# Fitting a minibinder to a Thermotogaceae ABC transporter

This site on a Thermotogaceae ABC transporter mixes aromatic and aliphatic side chains with charged groups and exposed backbone. A binder has to cover the greasy patches while leaving the polar groups beside them a partner, or access to water. All structures and binding effects described here are computed predictions, not measurements.

Target sequence, possibly a single domain of the transporter: MIELRDVCFSYGDGFSLRNICLRIERGSFVLLVGANGSGKTTLLKILAGLLPIHSGSVRLDGRLVGSEELRELSCYVFHNPFDQIVGSTVEEDIAFGLENLGLNRNCIRNKVDRALRMFNLLEKSSANPLTLSGGTAQKLAVASMYVLEPEVFLLDEPTSMLDDLGVEELKEALSELKKLGKTIIISTHEPRVFFELATSVVHMVDGGVDFHGSVNAFIERQFGDVEL

Starting minibinder, 77 residues: DREERAEFMREVLRLFKEFAREAGLDDVKIIRLGFLDGKPMFSYKTKDGRIYNLIVADAEDAEDFVRRVVAEILRRQ

Folding the sequences together gives this model.
Amino acid sequence: MIELRDVCFSYGDGFSLRNICLRIERGSFVLLVGANGSGKTTLLKILAGLLPIHSGSVRLDGRLVGSEELRELSCYVFHNPFDQIVGSTVEEDIAFGLENLGLNRNCIRNKVDRALRMFNLLEKSSANPLTLSGGTAQKLAVASMYVLEPEVFLLDEPTSMLDDLGVEELKEALSELKKLGKTIIISTHEPRVFFELATSVVHMVDGGVDFHGSVNAFIERQFGDVEL
Amino acid sequence: DREERAEFMREVLRLFKEFAREAGLDDVKIIRLGFLDGKPMFSYKTKDGRIYNLIVADAEDAEDFVRRVVAEILRRQ
């Protein structure tokens, strides 16, 4: 369970997160919603250990943690999947982080094969990743992070460049992660796409949390309860 | 363009292996390389298992990027 207590952050030019208090359960699927500039990306980057915690604290299962521990706990999936592809083939891109950790070849091969099967990328294993559709490329980005065994997946507007088929491919990949008990936090302007997978919604306004609750409670807040 | 970014990242990986060896950073492991918000980001793991991220906003090319990355890793040691 990740708990944020009065977390603040300020860019030097005036934008800030203001007293963020959140409790994120293990294995939850959290939709992070709000207007551009509301703080969604900043919050994800703090949870990824990419930005510092200026004040307040973050706790993991009651233990105080900093940016170093958050970097080990989590992974940040970029909104443009092609901005993080380094391999010349799909399988080489998945293997990249593992090879740099010095694992033996058999261990790397087994982990890559498992990821290729889990994310339905086997038939594309030798393809040039730059030729993939956006949806398949985003699936590859998820697979490449998965092999590093993070507990938390942080996705920043992951559907913005995807067509309907690509969105369905990403949802299938995220469903597999959810089945494994991974914690998933997604910023999106299209929360409806993920309602069937989501366990909760966090709505951000002007650098603060405006709402945190169930998907059903969020829907009622937005549309009201109308009976005819 | 995506091909230019992929070429940049491959050149960074090649140059880092060379420059890191010369600087005595053989125990530093590359975890990730990519473009975060249009800026190149380099993630590495030290011998003690700690993970660090570096963003070099104004790198002129892959060589400049790698020189700044290596210098920063050395400074943090």

In the starting model, the binder's first helix lies against target Phe82, Asp83, Val86, Phe96 and Leu130. Its first strand runs from target Asn100 toward Tyr76 and Phe78, and its third strand meets target Leu50, Glu68, Arg71 and Glu72. Each variant is made from, and compared with, the best design so far, called the incumbent. Substitutions are always in the binder, and target residues are marked as such.

## The first strand and its adjoining loop

With p.Leu36Val/p.Ile51Glu, predicted affinity decreases sharply. In the incumbent, Leu36 rests against target Lys45, Tyr76 and Phe78, while Ile51 lies along target Arg71 and Glu72. The variant cannot be placed reliably on the target, so its contacts are unknown. Valine may be too short to reach the aromatic rings, or glutamate may be repelled by target Glu72. Neither substitution is kept.

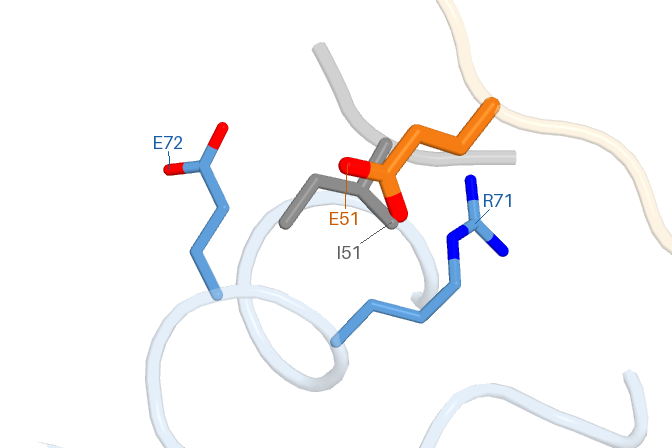
Binder p.Ile51Glu beside target Arg71 and Glu72, with the old side chain gray, the new one orange and target residues blue. Only one of the repeated predictions is pictured each time, with dashes for its possible hydrogen bonds; only those that persist from model to model count as bonds in the text.

The pair p.Glu3Arg/p.Asp37Tyr comes out far behind in the prediction. Glu3 only grazes target Leu130, whereas Asp37 forms a salt bridge with target Lys45. No dependable arrangement emerges for the variant. Replacing a charge partner with a bulky neutral ring is a plausible cause, although Arg3 may contribute. The starting design stays.

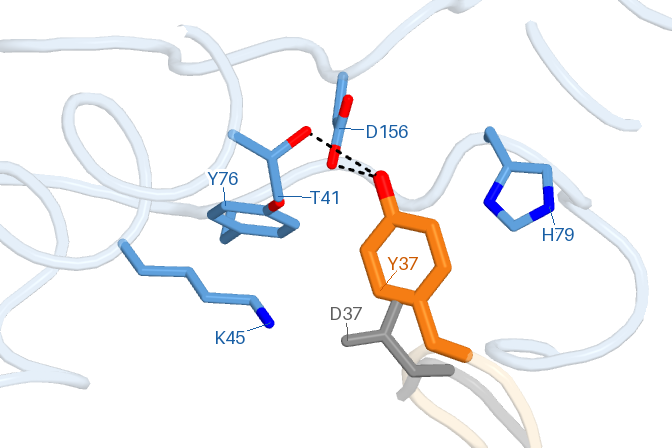
Binder p.Asp37Tyr among target Thr41, Lys45, Tyr76, His79 and Asp156.

On its own, p.Gly34Trp is predicted to diminish binding greatly. Gly34 sits just within reach of target Phe78, Asp83 and Gln84, and its neighbour Phe35 makes a backbone-to-backbone hydrogen bond with target Asp83. With tryptophan, the binding geometry becomes uncertain. The strand probably has no room for an indole here, or needs glycine's backbone freedom, and Gly34 remains.

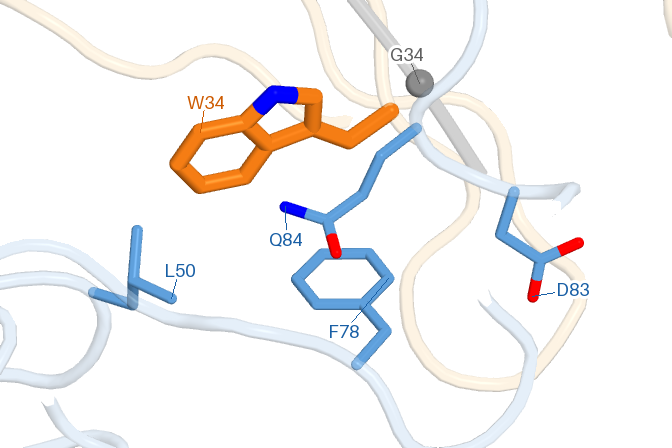
Binder p.Gly34Trp with target Leu50, Phe78, Asp83 and Gln84.

## Charge pairs on the helix and third strand

The substitution p.Arg5Asn leaves predicted affinity about the same. Arg5 lies against target Asp83 and forms a salt bridge with it, while the shorter, neutral asparagine hardly reaches it. Leu36 also loses contact with target Lys45. The bridge seems to add little, perhaps because water competes well for both charges. The incumbent stands.

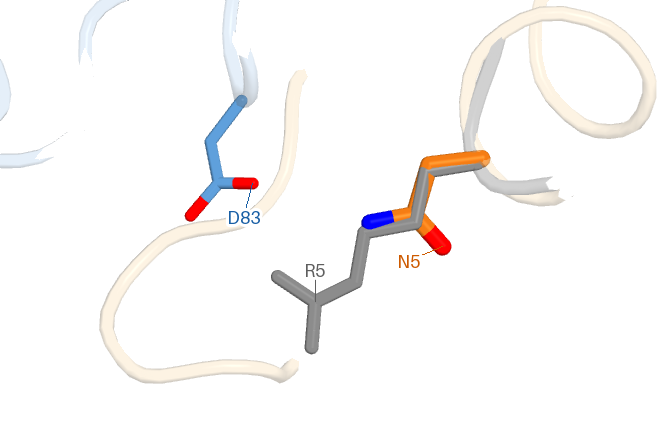
Binder p.Arg5Asn opposite target Asp83.

With p.Arg50Lys/p.Asn53Val, predicted affinity increases. Lys50 preserves the salt bridge to target Glu68, though without arginine's close packing. Val53 keeps asparagine's contact with target Leu50 and adds target Arg71, while Met9 loosens from target Val86. Valine favors strands and suits a leucine neighbour, which may explain the gain, but neither substitution is tested alone. Both enter the incumbent.

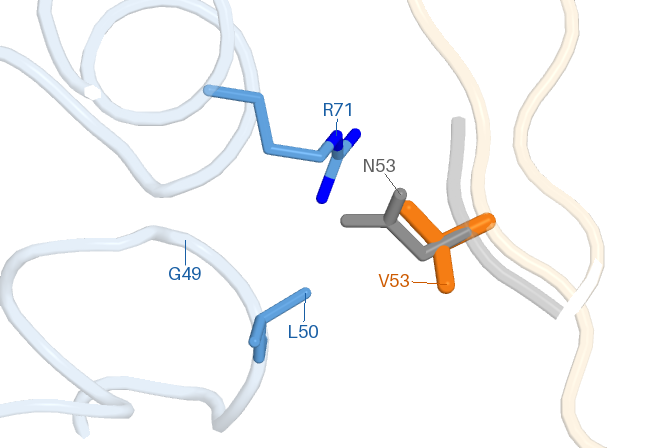
Binder p.Asn53Val near target Gly49, Leu50 and Arg71.

## The first strand across the aromatic surface

The variant p.Arg32Gln/p.Glu60Lys comes out level in the prediction. Arg32 hydrogen-bonds to target Gln84 and the backbone of target Tyr76, and leans on target Phe78 and Met145. Glutamine only skims this pocket, and Met9 regains target Val86. Position 60 has no lasting target contact with either charge. Arginine's network may be worth less than it looks, since burying a charge is costly. Nothing is carried forward.

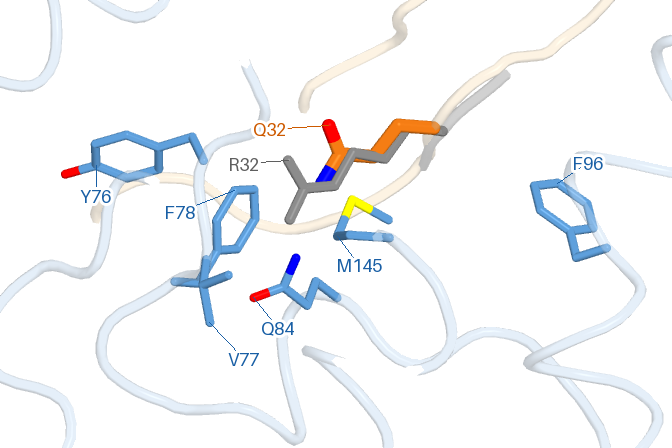
Binder p.Arg32Gln amid target Tyr76, Phe78, Gln84, Phe96 and Met145.

For p.Ile31Tyr/p.Gly49Tyr, predicted binding is essentially unchanged. Position 31 trades target Leu101 for target Leu148, and position 49 stays at the fringe of target Glu72. Elsewhere, Lys29 parts from target Asn100, Val53 parts from target Arg71, and Arg32 loses its hydrogen bond to target Gln84. The rings appear to rearrange contacts without net benefit, and neither is retained.

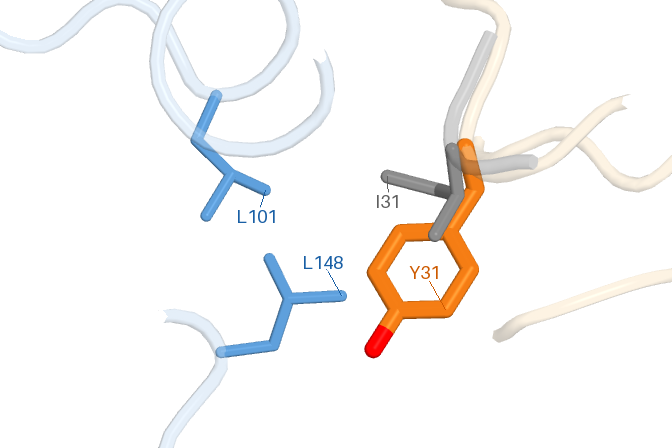
Binder p.Ile31Tyr with target Leu101 and Leu148.

Combining p.Arg32His/p.Leu33Tyr is predicted to diminish binding severely. His32 keeps only target Met145 from arginine's network. Tyr33 settles against target Val86 and Phe96, where leucine merely brushes target Gln84 and Val86, and Met9 again reaches target Val86. Because glutamine gives up the same hydrogen bonds without evident cost, their loss is an unlikely explanation by itself. One or both rigid rings may fit poorly. The pair is dropped.

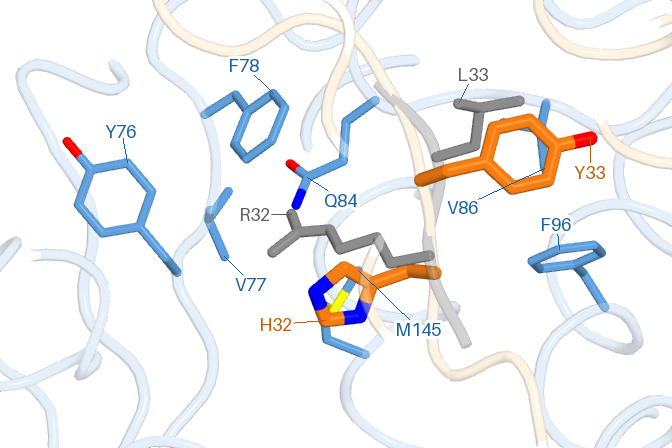
Binder p.Arg32His/p.Leu33Tyr with target Tyr76, Phe78, Gln84, Val86, Phe96 and Met145.

## The helix and strand around target Val86 and Phe96

The single substitution p.Met9Leu comes out ahead in the prediction. Methionine makes only glancing contact with target Phe82, Asp83, Ile85 and Val86, whereas leucine sits firmly against target Gln84 and Val86. Glu3 now meets target Leu130, and Arg10 contacts target Val86 and hydrogen-bonds to its backbone. Leucine is less flexible than methionine and well suited to a helix, so it plausibly seats this whole segment better. Leu9 joins the incumbent.

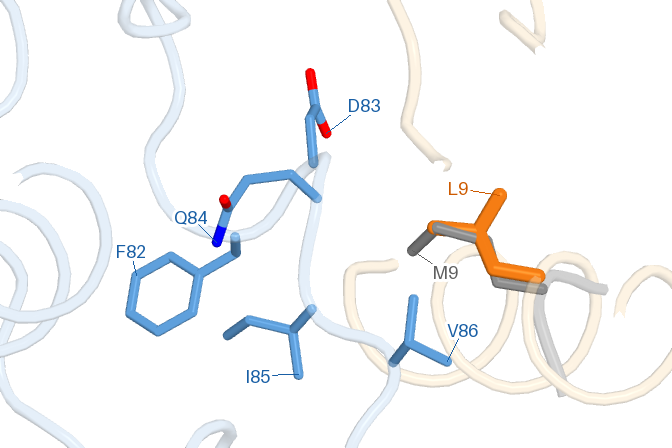
Binder p.Met9Leu along target Phe82, Asp83, Gln84, Ile85 and Val86.

With p.Ile30Pro/p.Arg32Gln, predicted affinity hardly moves. Ile30 touches target Phe96, but Pro30 lies against target Asn100 and restores a backbone hydrogen bond to it seen in the starting model. Proline has no amide hydrogen, so its carbonyl must be the acceptor. Gln32 retains target Met145 while losing target Phe78 and the bond to target Tyr76. The changes may offset each other or both be small, and the incumbent holds.

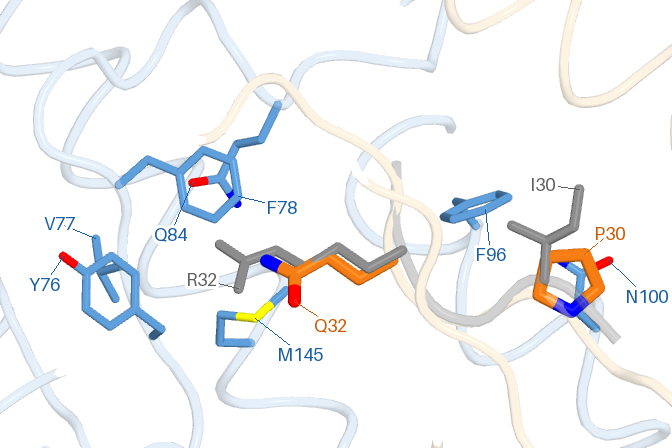
Binder p.Ile30Pro/p.Arg32Gln with target Tyr76, Phe78, Gln84, Phe96, Asn100 and Met145.

The pairing p.Leu13Asn/p.Ile30Pro is predicted to boost binding. Asn13 contacts target Phe96, as leucine does, and Pro30 again exchanges that ring for packing and a backbone hydrogen bond with target Asn100. Binder Lys29 and binder Lys45 both gain contact with target Leu101. Smaller side chains at 13 and 30 may let the sheet settle closer, although the contacts do not show why a polar residue suits position 13. The two are carried forward together, and neither earns sole credit.

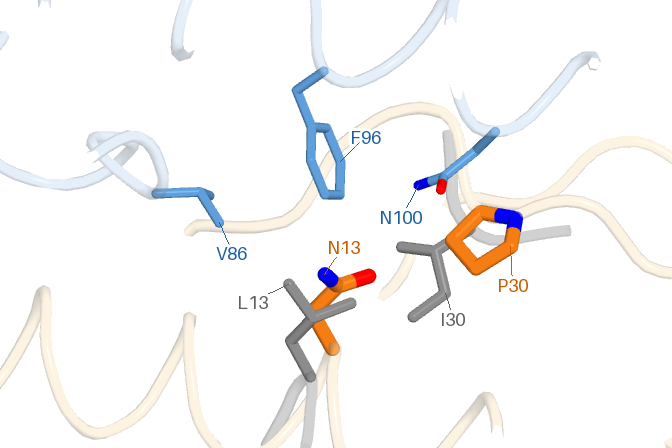
Binder p.Leu13Asn/p.Ile30Pro beside target Val86, Phe96 and Asn100.

Tested alone, p.Arg32Gln makes no appreciable difference to predicted binding. Here glutamine keeps the hydrogen bond to the backbone of target Tyr76 and the contact with target Met145, but gives up target Phe78 and Gln84. A flexible, neutral polar side chain thus appears sufficient in this pocket. The incumbent keeps Arg32.

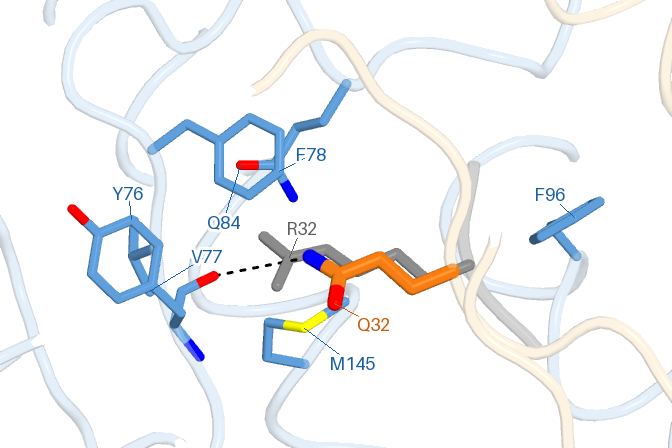
Binder p.Arg32Gln with target Tyr76, Val77, Phe78, Gln84, Phe96 and Met145.

## The start of the helix and the face of the sheet

For p.Ala6Ile/p.Leu9Ile, predicted affinity decreases steeply. Ile6 adds target Ile85 to alanine's contact with target Leu130, while Ile9 holds target Val86 but loses target Gln84. Arg2 loses its hydrogen bond to the backbone of target Leu130, Lys29 leaves target Leu101, and Pro30 shifts its packing from target Asn100 to Phe96. Isoleucine branches close to the backbone, and at either position it could push the helix out of its seat. Both substitutions are discarded.

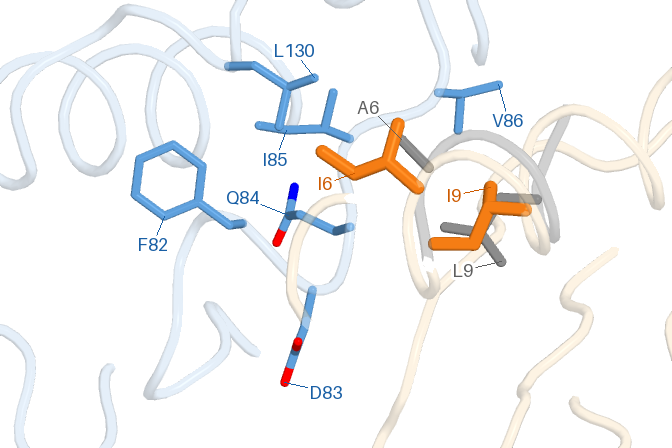
Binder p.Ala6Ile/p.Leu9Ile against target Phe82, Asp83, Gln84, Ile85, Val86 and Leu130.

The variant p.Met41Phe/p.Glu60Lys roughly ties with the incumbent in the prediction. On the second strand, Phe41 keeps methionine's contact with target Phe78 and extends to target Leu50, while position 60 still has no stable partner on the target. The ring is apparently accommodated, but the wider contact brings no evident gain, and the pair is not adopted.

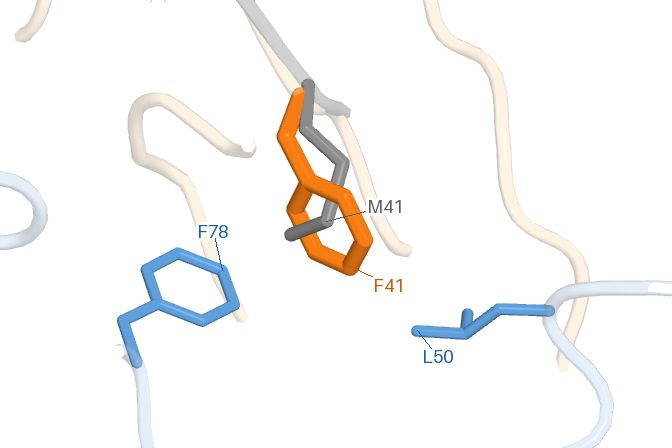
Binder p.Met41Phe near target Leu50 and Phe78.

With p.Arg5Lys, predicted affinity stays about where it is. Lysine reproduces arginine's packing and salt bridge with target Asp83. Since asparagine is also tolerated, this looks like a permissive position that does not depend on charge. Arg5 remains.

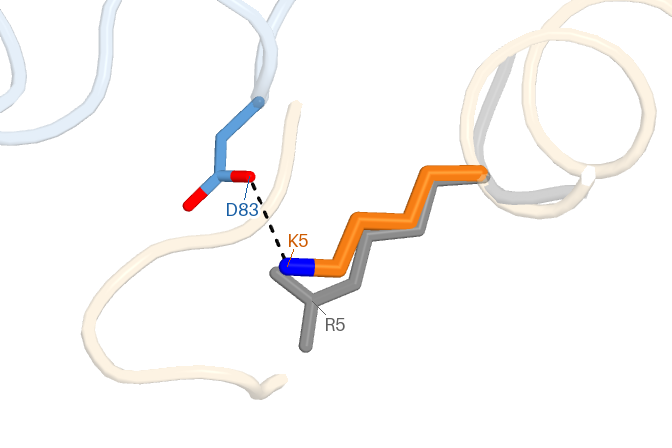
Binder p.Arg5Lys facing target Asp83.

The combination p.Arg2Leu/p.Ile31Tyr comes out behind in the prediction. Leu2 keeps target Phe82 but loses arginine's contact with target Leu130 and the hydrogen bond to its backbone. Tyr31 retains target Leu101 and adds target Leu148, while Lys29 slips off target Leu101. Tyr31 appears in an earlier neutral variant, which points tentatively to position 2, where leucine's side chain cannot donate a hydrogen bond. Neither change is kept.

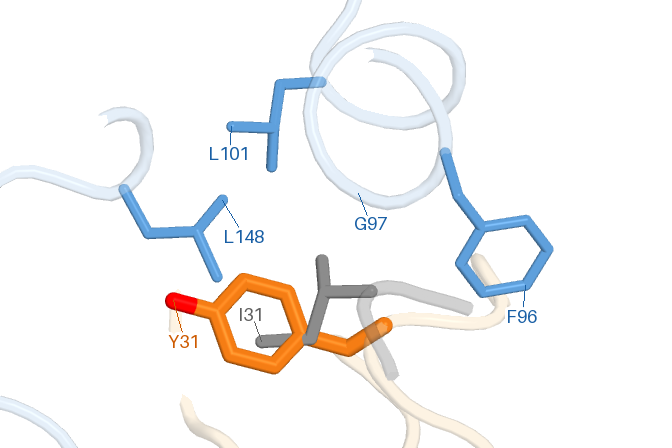
Binder p.Ile31Tyr among target Phe96, Gly97, Leu101 and Leu148.

## The whole interface

The best design overall carries p.Met9Leu/p.Leu13Asn/p.Ile30Pro/p.Arg50Lys/p.Asn53Val. It comes out far ahead of the starting design in the prediction, and its interface is modelled with confidence.

Final sequence: DREERAEFLREVNRLFKEFAREAGLDDVKPIRLGFLDGKPMFSYKTKDGKIYVLIVADAEDAEDFVRRVVAEILRRQ

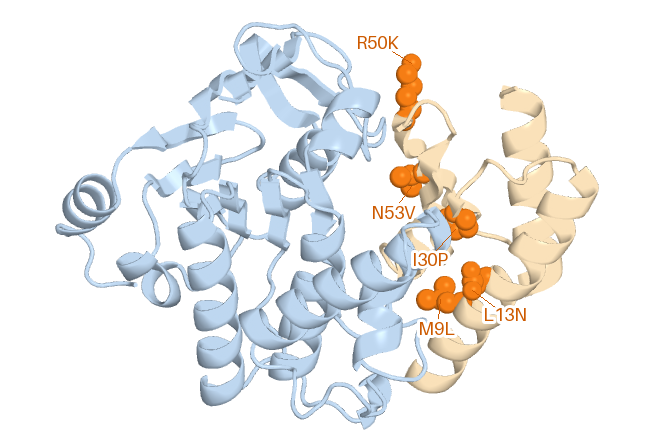
The final complex, with the target pale blue, the binder pale orange and the side chains that differ from the start as orange spheres.

On the helix, the predictions favor leucine at position 9 against target Gln84 and Val86, the only gain traced to a single substitution. They also support keeping a small Ala6 and a long hydrogen-bond donor, Arg2, beside target Leu130, although that evidence comes from paired changes. Asn13 and Pro30 are favored together near target Phe96 and Asn100. So are a positive Lys50 facing target Glu68 and a compact, nonpolar Val53 on target Leu50.

Along the sheet and its loop, the favored design keeps Gly34 next to the backbone pairing with target Asp83, nonpolar Leu36 on target Tyr76 and Phe78, acidic Asp37 opposite target Lys45, and Ile51 along target Arg71 and Glu72. Position 32 accepts arginine or glutamine, and position 5 accepts arginine, lysine or asparagine.

The predictions argue against tryptophan at 34 and against the pairs Val36 with Glu51, Arg3 with Tyr37, His32 with Tyr33, Ile6 with Ile9, and, less strongly, Leu2 with Tyr31. No variant that adds an aromatic ring improves predicted binding, so this surface appears to reward a close fit of modest side chains more than added bulk.